The target is a putative pre-16S rRNA nuclease from Pseudomonadota.

Target sequence: MSTLAMPDVPSHLHTFLAFDYGLKRTGVAVGSRLLRSAQPQGTIQAVGEARFAPIEARIREWQPDALVVGVPFHPDGASHENTERARKFARQLRGRYRLPVFEVDERYSTTEALQAGAKDADAAAACIILEQFLRNLP

Starting binder sequence: MSEEELEEKILEILEKLKKFLEDDLDDFSNKPILELIEDFVKVVSRFIKRNSDNPEKTLTRIKKLFKIFISEVKNEIEKKKKRR

Backbone model:
């Protein structure tokens, strides 16, 4: 079993869209390496292939330099049922949009805001994922 | 467009944002928001200096950065209004 490592992220990549993948909902966040901050951008409520049209709309709106996908694991690092689904989602993003896609291990993110019962919990989770990603960049 | 002209336009937009925040809040004593604005100005100034050799690309990147920053400020204002 292996833990996802943070890859080298080229220094010219500044604007990121992040996704908190789920079977029925995908949380969206946008963030800036220069600001070291992320902001929620709503939740895409779609299953399967139907989610990619709204994703493409977000990409056209924000013109990010790269994408970020959260990948869930069990606390001990074992693959979660959704681990492979999230990885497949990341591969689909790479293939469809020809943007770099970085995977973030969700075990190392702070999830306290998610437990507060926010209406945009999926978008808030995407923010937390993206903030963790930005925090670890040089 | 020149580097000085670009910087002047960015500073003008930031001043309008600052005035908007002051007009929209009874007591704009929230140091975190004011500090966010000051930090943003520093980040933009550094970015312009490092990327002055390509003004159009620099403007495009600053526009994206500004959109994200405006979203952050609006979210903080919305939080404050709902707490009232």
């Amino acid at each position: 079993m292996s833990t996802l490592a943070m890859p080298d992220v080229p220094s010219h990549l500044h604007t990121f869209l992040a996704f908190d993948y789920g079977l029925k909902r995908t949380g969206v966040a946008v963030g800036s390496r220069l600001l070291r901050s992320a902001q929620p951008q709503g939740t895409i409520q779609a299953v399967g292939e139907a989610r990619f049209a709204p994703i493409e709309a977000r990409i056209r709106e924000w013109q990010p330099d790269a994408l970020v996908v959260g990948v869930p694991f069990h606390p001990d690092g074992a693959s979660h049922e959704n681990t492979e689904r999230a990885r497949k989602f990341a591969r689909q993003l790479r293939g469809r949009y020809r943007l770099p896609v970085f995977e973030v291990d969700e075990r190392y993110s702070t999830t306290e805001a998610l437990q507060a019962g926010a209406k945009d919990a999926d978008a808030a989770a995407a923010c937390i994922i993206l903030e963790q990603f930005l925090r670890n960049l040089p | 467009m020149s580097e000085e002209e670009l910087e002047e336009k960015i500073l003008e937009i930031l001043e309008k944002l600052k005035k908007f925040l002051e007009d929209d809040l009874d007591d704009f004593s929230n140091k975190p928001i004011l500090e966010l604005i000051e930090d943003f100005v520093k980040v933009v100034s550094r970015f312009i200096k490092r990327n002055s050799d390509n003004p159009e690309k620099t403007l495009t990147r600053i526009k994206k950065l500004f959109k994200i920053f405006i979203s952050e400020v609006k979210n903080e204002i919305e939080k404050k209004k709902k707490r009232r």

All structures here were predicted, and the effect of each replacement was inferred by computation rather than measured.

The first candidate, R61T + K67Y + S71T, was a poorer predicted binder than the start. In the binder's third helix, R61 had rested against target H14, S71 had touched target Q39, and K67 had lain along target W62 while hydrogen-bonding to the backbone of E61. The candidate could not be placed reliably, and no single replacement could be blamed.

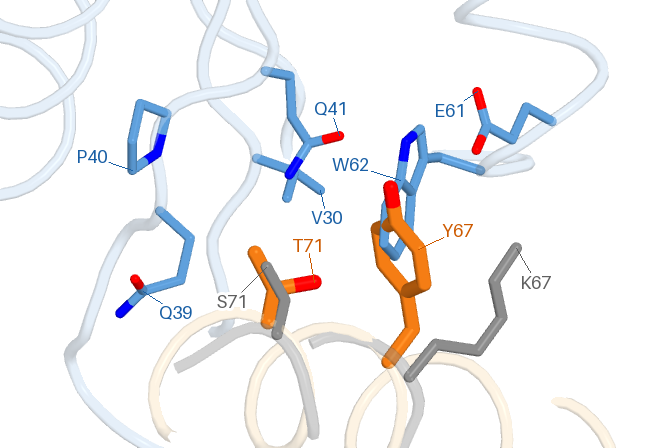
K67Y + S71T overlaid on the earlier pose near target Q39, E61 and W62, with old side chains gray, new ones orange and target residues blue. Only one of the repeated predictions is pictured each time, with dashes for its possible hydrogen bonds; a bond that most other predictions lack is treated as absent in the text.

With V43A + K67E, computed binding went down and the binding mode became uncertain. V43, in the binder's second helix, had made no consistent target contact. Glutamate at 67 could not donate lysine's hydrogen bond and would bring negative charge near target E61, a plausible cost.

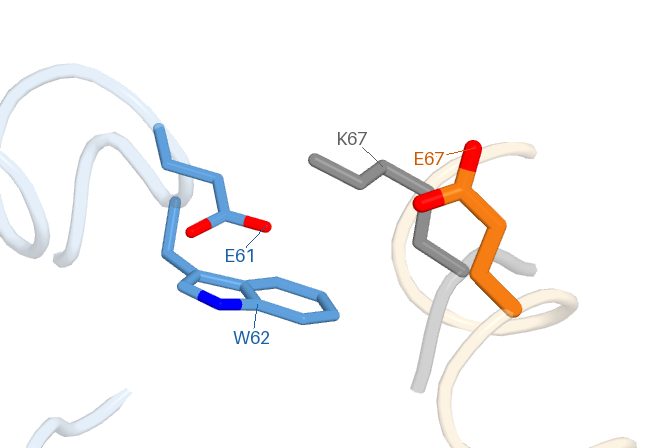
K67E beside target E61 and W62.

R61Q + I68H left predicted binding about unchanged. Binder Q61 hydrogen-bonded to target H14. Binder I68 had nestled among target V30, G31, S32, L35 and W62; histidine gave up W62 but hydrogen-bonded to S37. Binder V43 also reached target L35, while binder S71 left target Q39. Gains and losses may have cancelled, and the start remained the running best.

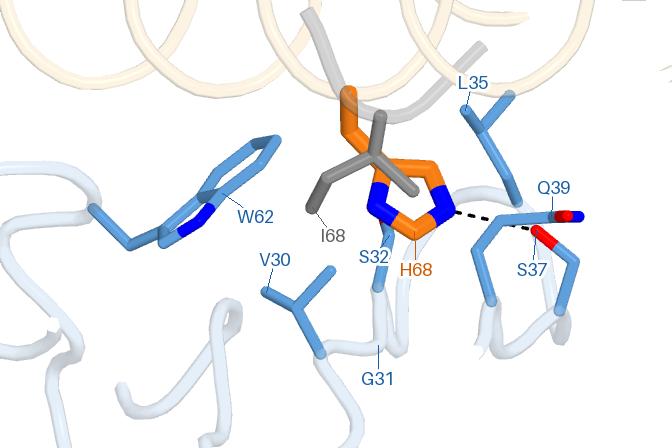
I68H among target V30, G31, S32, L35, S37 and W62.

The modelled interaction got weaker with V43W + K64H + I68S, and no dependable pose emerged. Binder K64 had formed a salt bridge with target D65 and a hydrogen bond to the backbone of Q63. Shorter, mostly neutral histidine would struggle to supply these, while serine at 68 would cover little of the target's nonpolar patch.

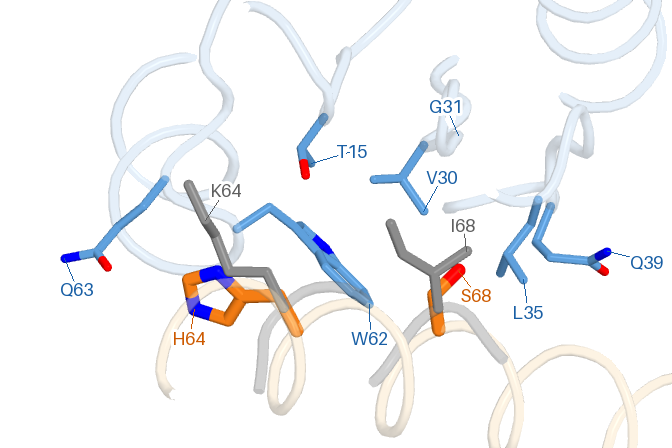
I68S + K64H overlaid on the earlier pose near target V30, L35, W62 and Q63.

V43S + F69L was predicted to bind more weakly, again without a settled position. Binder V43 had no regular target partner and F69 only grazed target L35, so contacts explained little. These hydrophobic residues may have helped hold the binder's helices together.

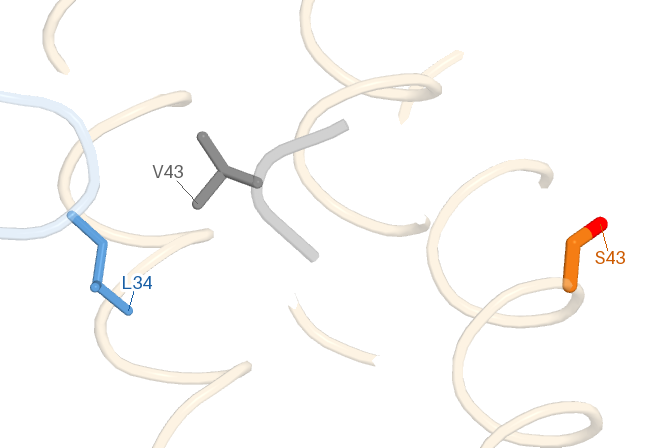
V43S overlaid on the earlier pose near target L34.

F47D + K67F reduced predicted binding and left the docking uncertain. Phenylalanine at 67 could not reproduce the hydrogen bond to target E61. Binder F47 had no stable target contact, but aspartate there may have unsettled the second helix.

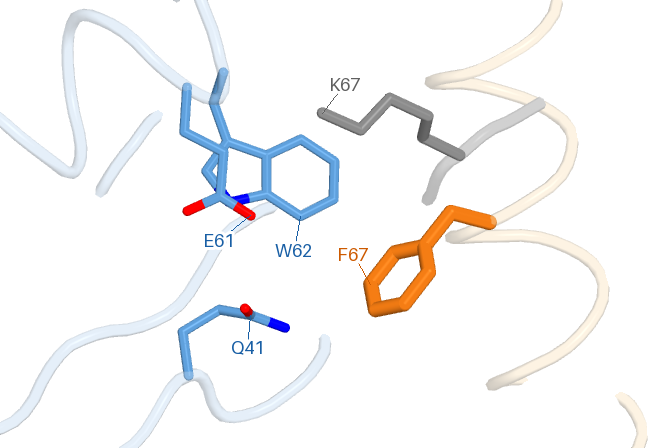
K67F near target Q41, E61 and W62.

Computed binding also fell with F47N + R61N + K64R, which had no trustworthy pose. Arginine preserved the charge that binder K64 had offered target D65. Either its different shape mattered, or the cost lay in losing the binder's ring at 47 or shortening the side chain facing target H14.

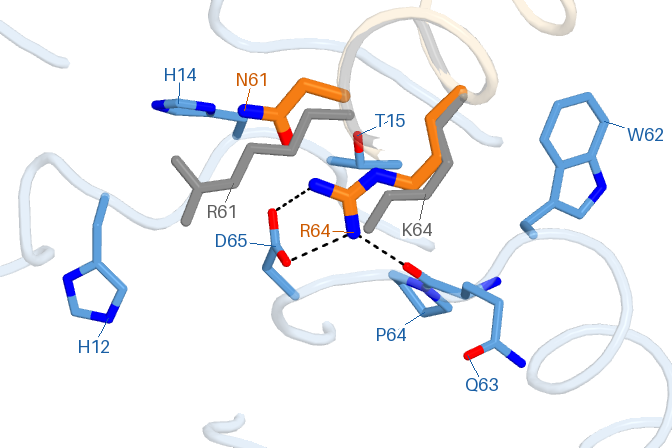
K64R + R61N near target H12, H14, Q63 and D65.

D24N + L25S was predicted to bind more tightly and became the running best. Neither position, at the end of the binder's first helix and in the following loop, consistently touched the target. Binder R61, however, gained a hydrogen bond to the backbone of target H12 and a salt bridge with D65, suggesting an indirect effect on how the binder sat.

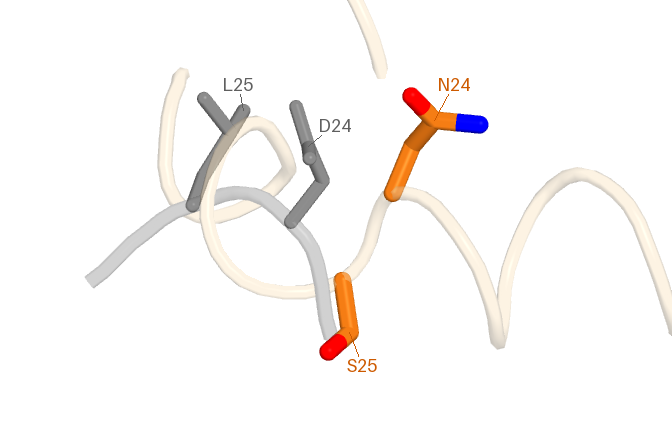
D24N + L25S, with no target residue close enough to show.

I68V + E72M improved predicted binding further and was carried forward. The smaller valine still met target S32, L35 and W62. Binder E72 had hydrogen-bonded to target S37 and touched Q39; methionine dropped that bond but lay against both and reached L35. A flexible nonpolar chain may have suited the edge of this hydrophobic patch, though neither replacement was tested alone.

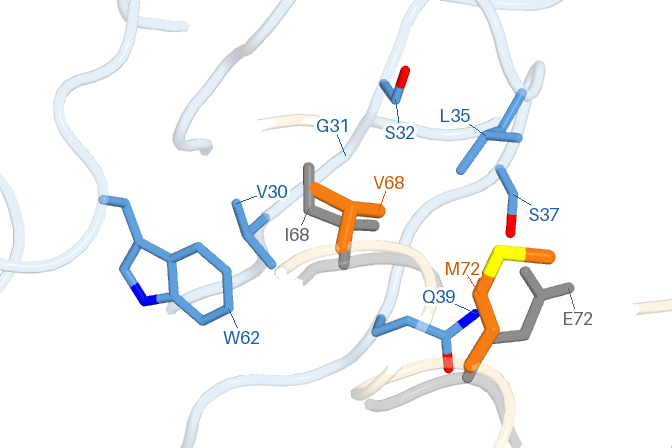
I68V + E72M near target S32, L35, S37, Q39 and W62.

L11A + K16Q made a poorer predicted binder. Both positions lay in the binder's first helix, without lasting target contact before or after, so the interface offered no explanation. Trimming the leucine may have loosened the fold.

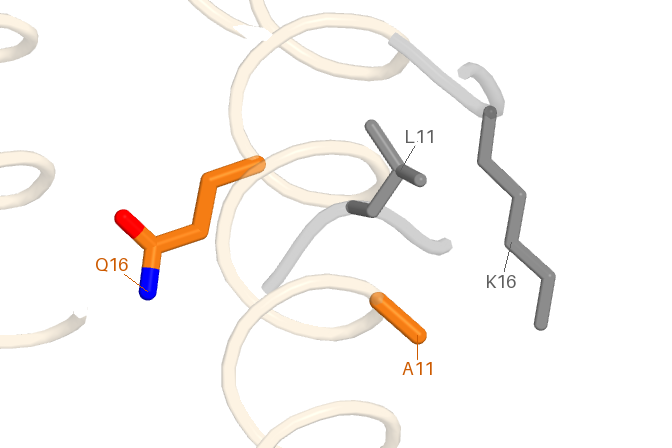
L11A + K16Q, with the old binder overlaid on the new pose and no target residue close enough to show.

With R61Y + F69L, computed binding dropped steeply and no credible pose remained. Tyrosine could not replace binder R61's salt bridge to target D65, and might have fitted poorly beside H12 and H14. Yet F69L had now appeared twice with reduced predicted binding, so it was also suspect despite F69's marginal contact with target L35.

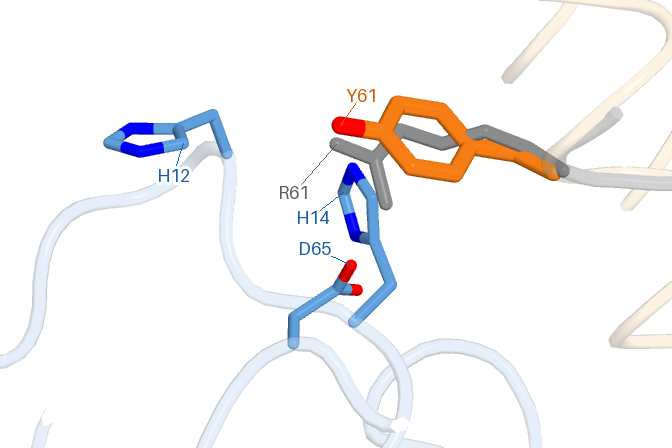
R61Y near target H12, H14 and D65.

E3A + R61I + I62V made little difference to predicted binding and was not kept. Binder I61 retained contact with target H14 but lost arginine's bonds to H12 and D65, while positions 3 and 62 stayed out of steady contact. Those polar bonds therefore appeared dispensable.

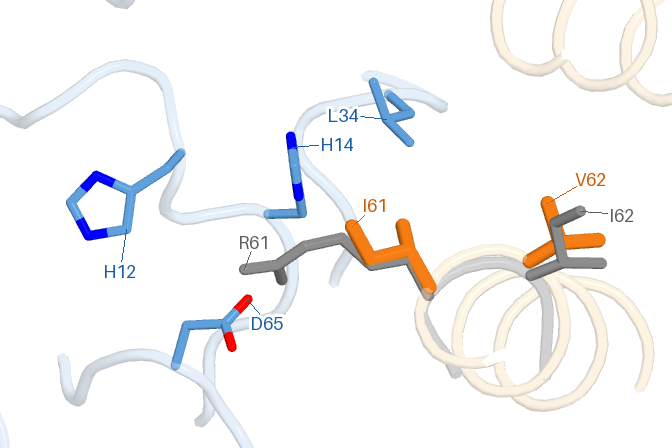
R61I + I62V near target H12, H14, L34 and D65.

The modelled interaction got stronger with E7L + R61I + S71A, the new running best. Binder I61 again leaned on target H14. Binder S71 had touched target Q39 and hydrogen-bonded to Q41, whereas alanine only brushed these and W62; L7 made no regular target contact. The contacts did not explain the gain, though alanine and leucine both favor helices and may have steadied the binder.

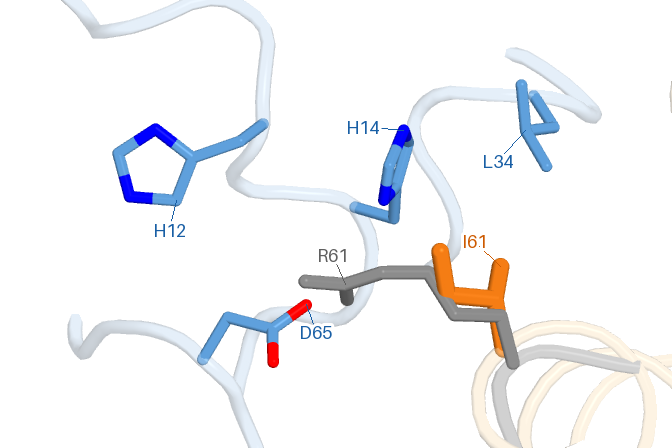
R61I near target H12, H14, L34 and D65.

Predicted binding held roughly level with F40Y + N75D, so the running best stood. In the binder's second helix, F40 had pressed against target L35, which tyrosine only skimmed. Binder D75 still touched target Q39 but lacked asparagine's hydrogen bond. Neither loss seemed to matter much.

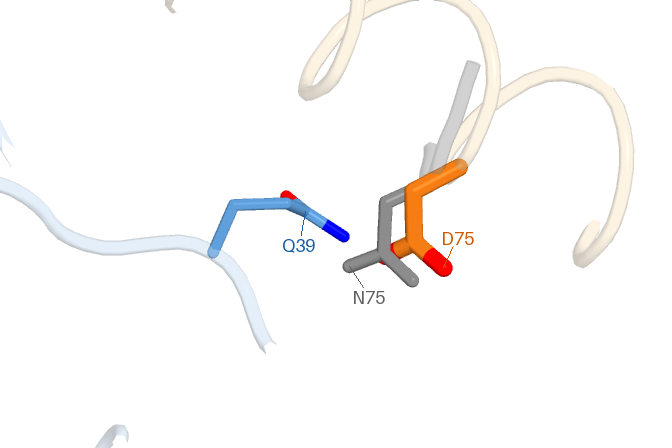
N75D beside target Q39.

Computed binding went up with K49A + L65S, and both replacements were kept. Binder L65 had rested on target L34 and L35; serine maintained those contacts and added a hydrogen bond to target S32. Meanwhile binder V43 lost target L35, and binder N75 lost its bond to target Q39. Position 49 had no persistent target contact, making serine's small hydroxyl-bearing side chain the likelier, though unproven, source of the gain.

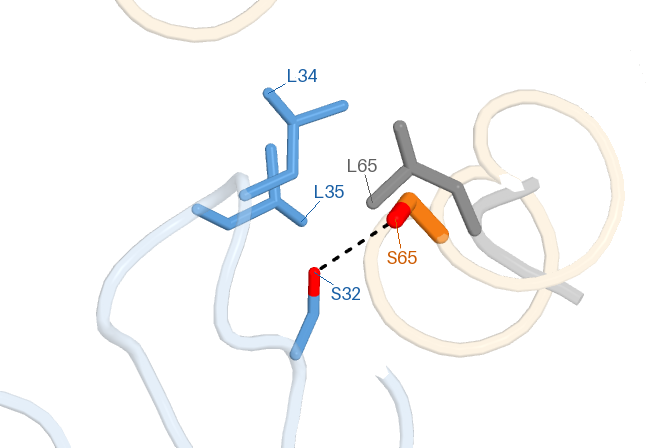
L65S near target S32, L34 and L35.

T60E + S65M was predicted to bind more weakly. Binder M65 still touched target L34 and L35, and V43 regained L35, but the hydrogen bond to target S32 disappeared. Position 60 had no steady target partner either way. This supported the inference that a small polar residue suited 65 better than a larger hydrophobic one.

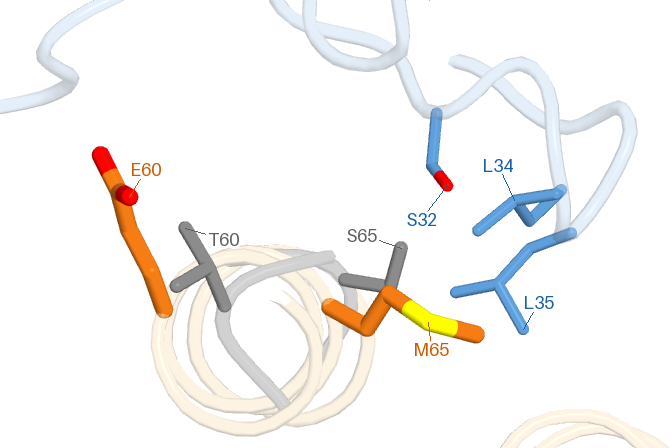
S65M + T60E near target S32, L34 and L35.

A71G + N75Q produced no clear change in computed binding and was set aside. Binder G71 kept only a faint contact with target Q39, while the longer Q75 restored a hydrogen bond to it. That bond brought no evident benefit, unless glycine's helix-weakening tendency masked one.

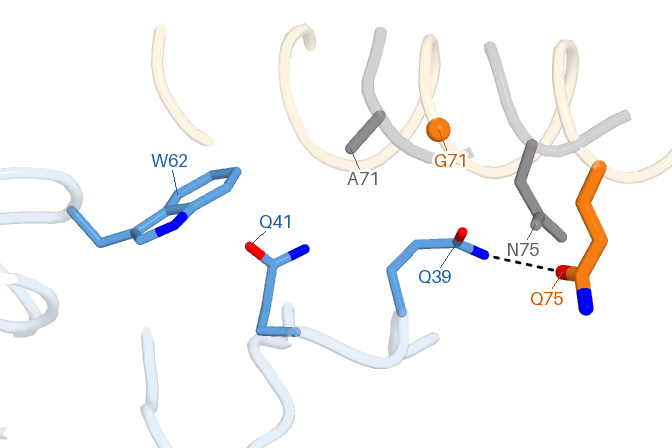
A71G + N75Q near target Q39, Q41 and W62.

V43I + F47I was a much poorer predicted binder. In the running best, both binder positions now touched target L34. The isoleucines kept that contact, and I43 added L35, but binder K64 lost its hydrogen bond to the backbone of target Q63, and binder S65 lost target L35, even as K64 pressed closer to D65. Reshaping the second helix's side chains may have shifted the third helix out of its preferred position.

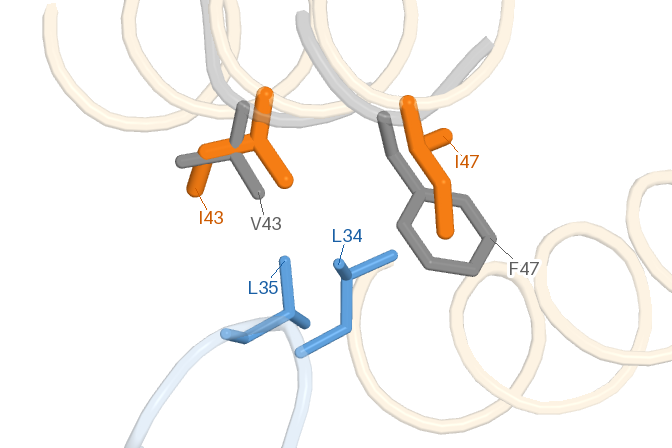
V43I + F47I beside target L34 and L35.

The best design overall was thus the candidate that introduced K49A + L65S. Relative to the start it carried E7L + D24N + L25S + K49A + R61I + L65S + I68V + S71A + E72M, and it was predicted to bind far more tightly, with a confidently modelled interface.

Final binder sequence: MSEEELLEKILEILEKLKKFLEDNSDDFSNKPILELIEDFVKVVSRFIARNSDNPEKTLTIIKKSFKVFIAMVKNEIEKKKKRR

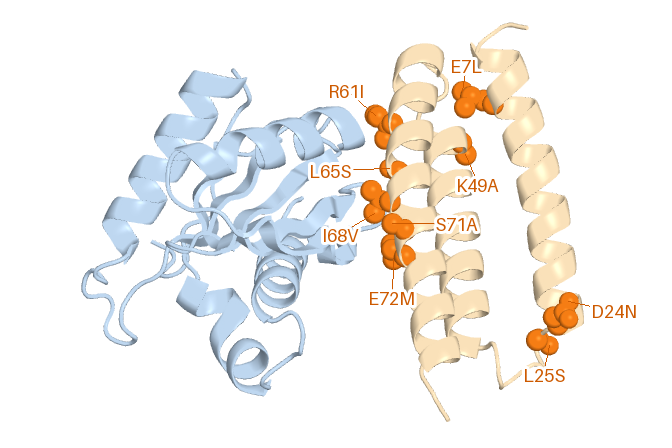
The final complex, with the target pale blue, the binder pale orange and the side chains that differ from the start as orange spheres.

For this target, the predictions favored a binder helix with a compact hydrophobic residue at 68, against target V30, G31, S32 and W62, and methionine at 72, across target S37 and Q39. They favored serine at 65, hydrogen-bonded to target S32, and lysines at 64 and 67, reaching the target's Q63 and E61 backbones, with binder K64 also pairing with target D65. From the neighboring helix, binder F40, V43 and F47 covered target L34 and L35. Binder position 61 accepted arginine, glutamine or isoleucine against target H14, while 71 and 75, near target Q39, tolerated several small or polar residues.

The predictions argued against replacing either lysine, returning a large hydrophobic residue to 65, or altering binder V43, F47 or F69, although each warning came from combined replacements. An extra hydrogen bond did not reliably raise computed binding, and positions away from the interface could move it in either direction.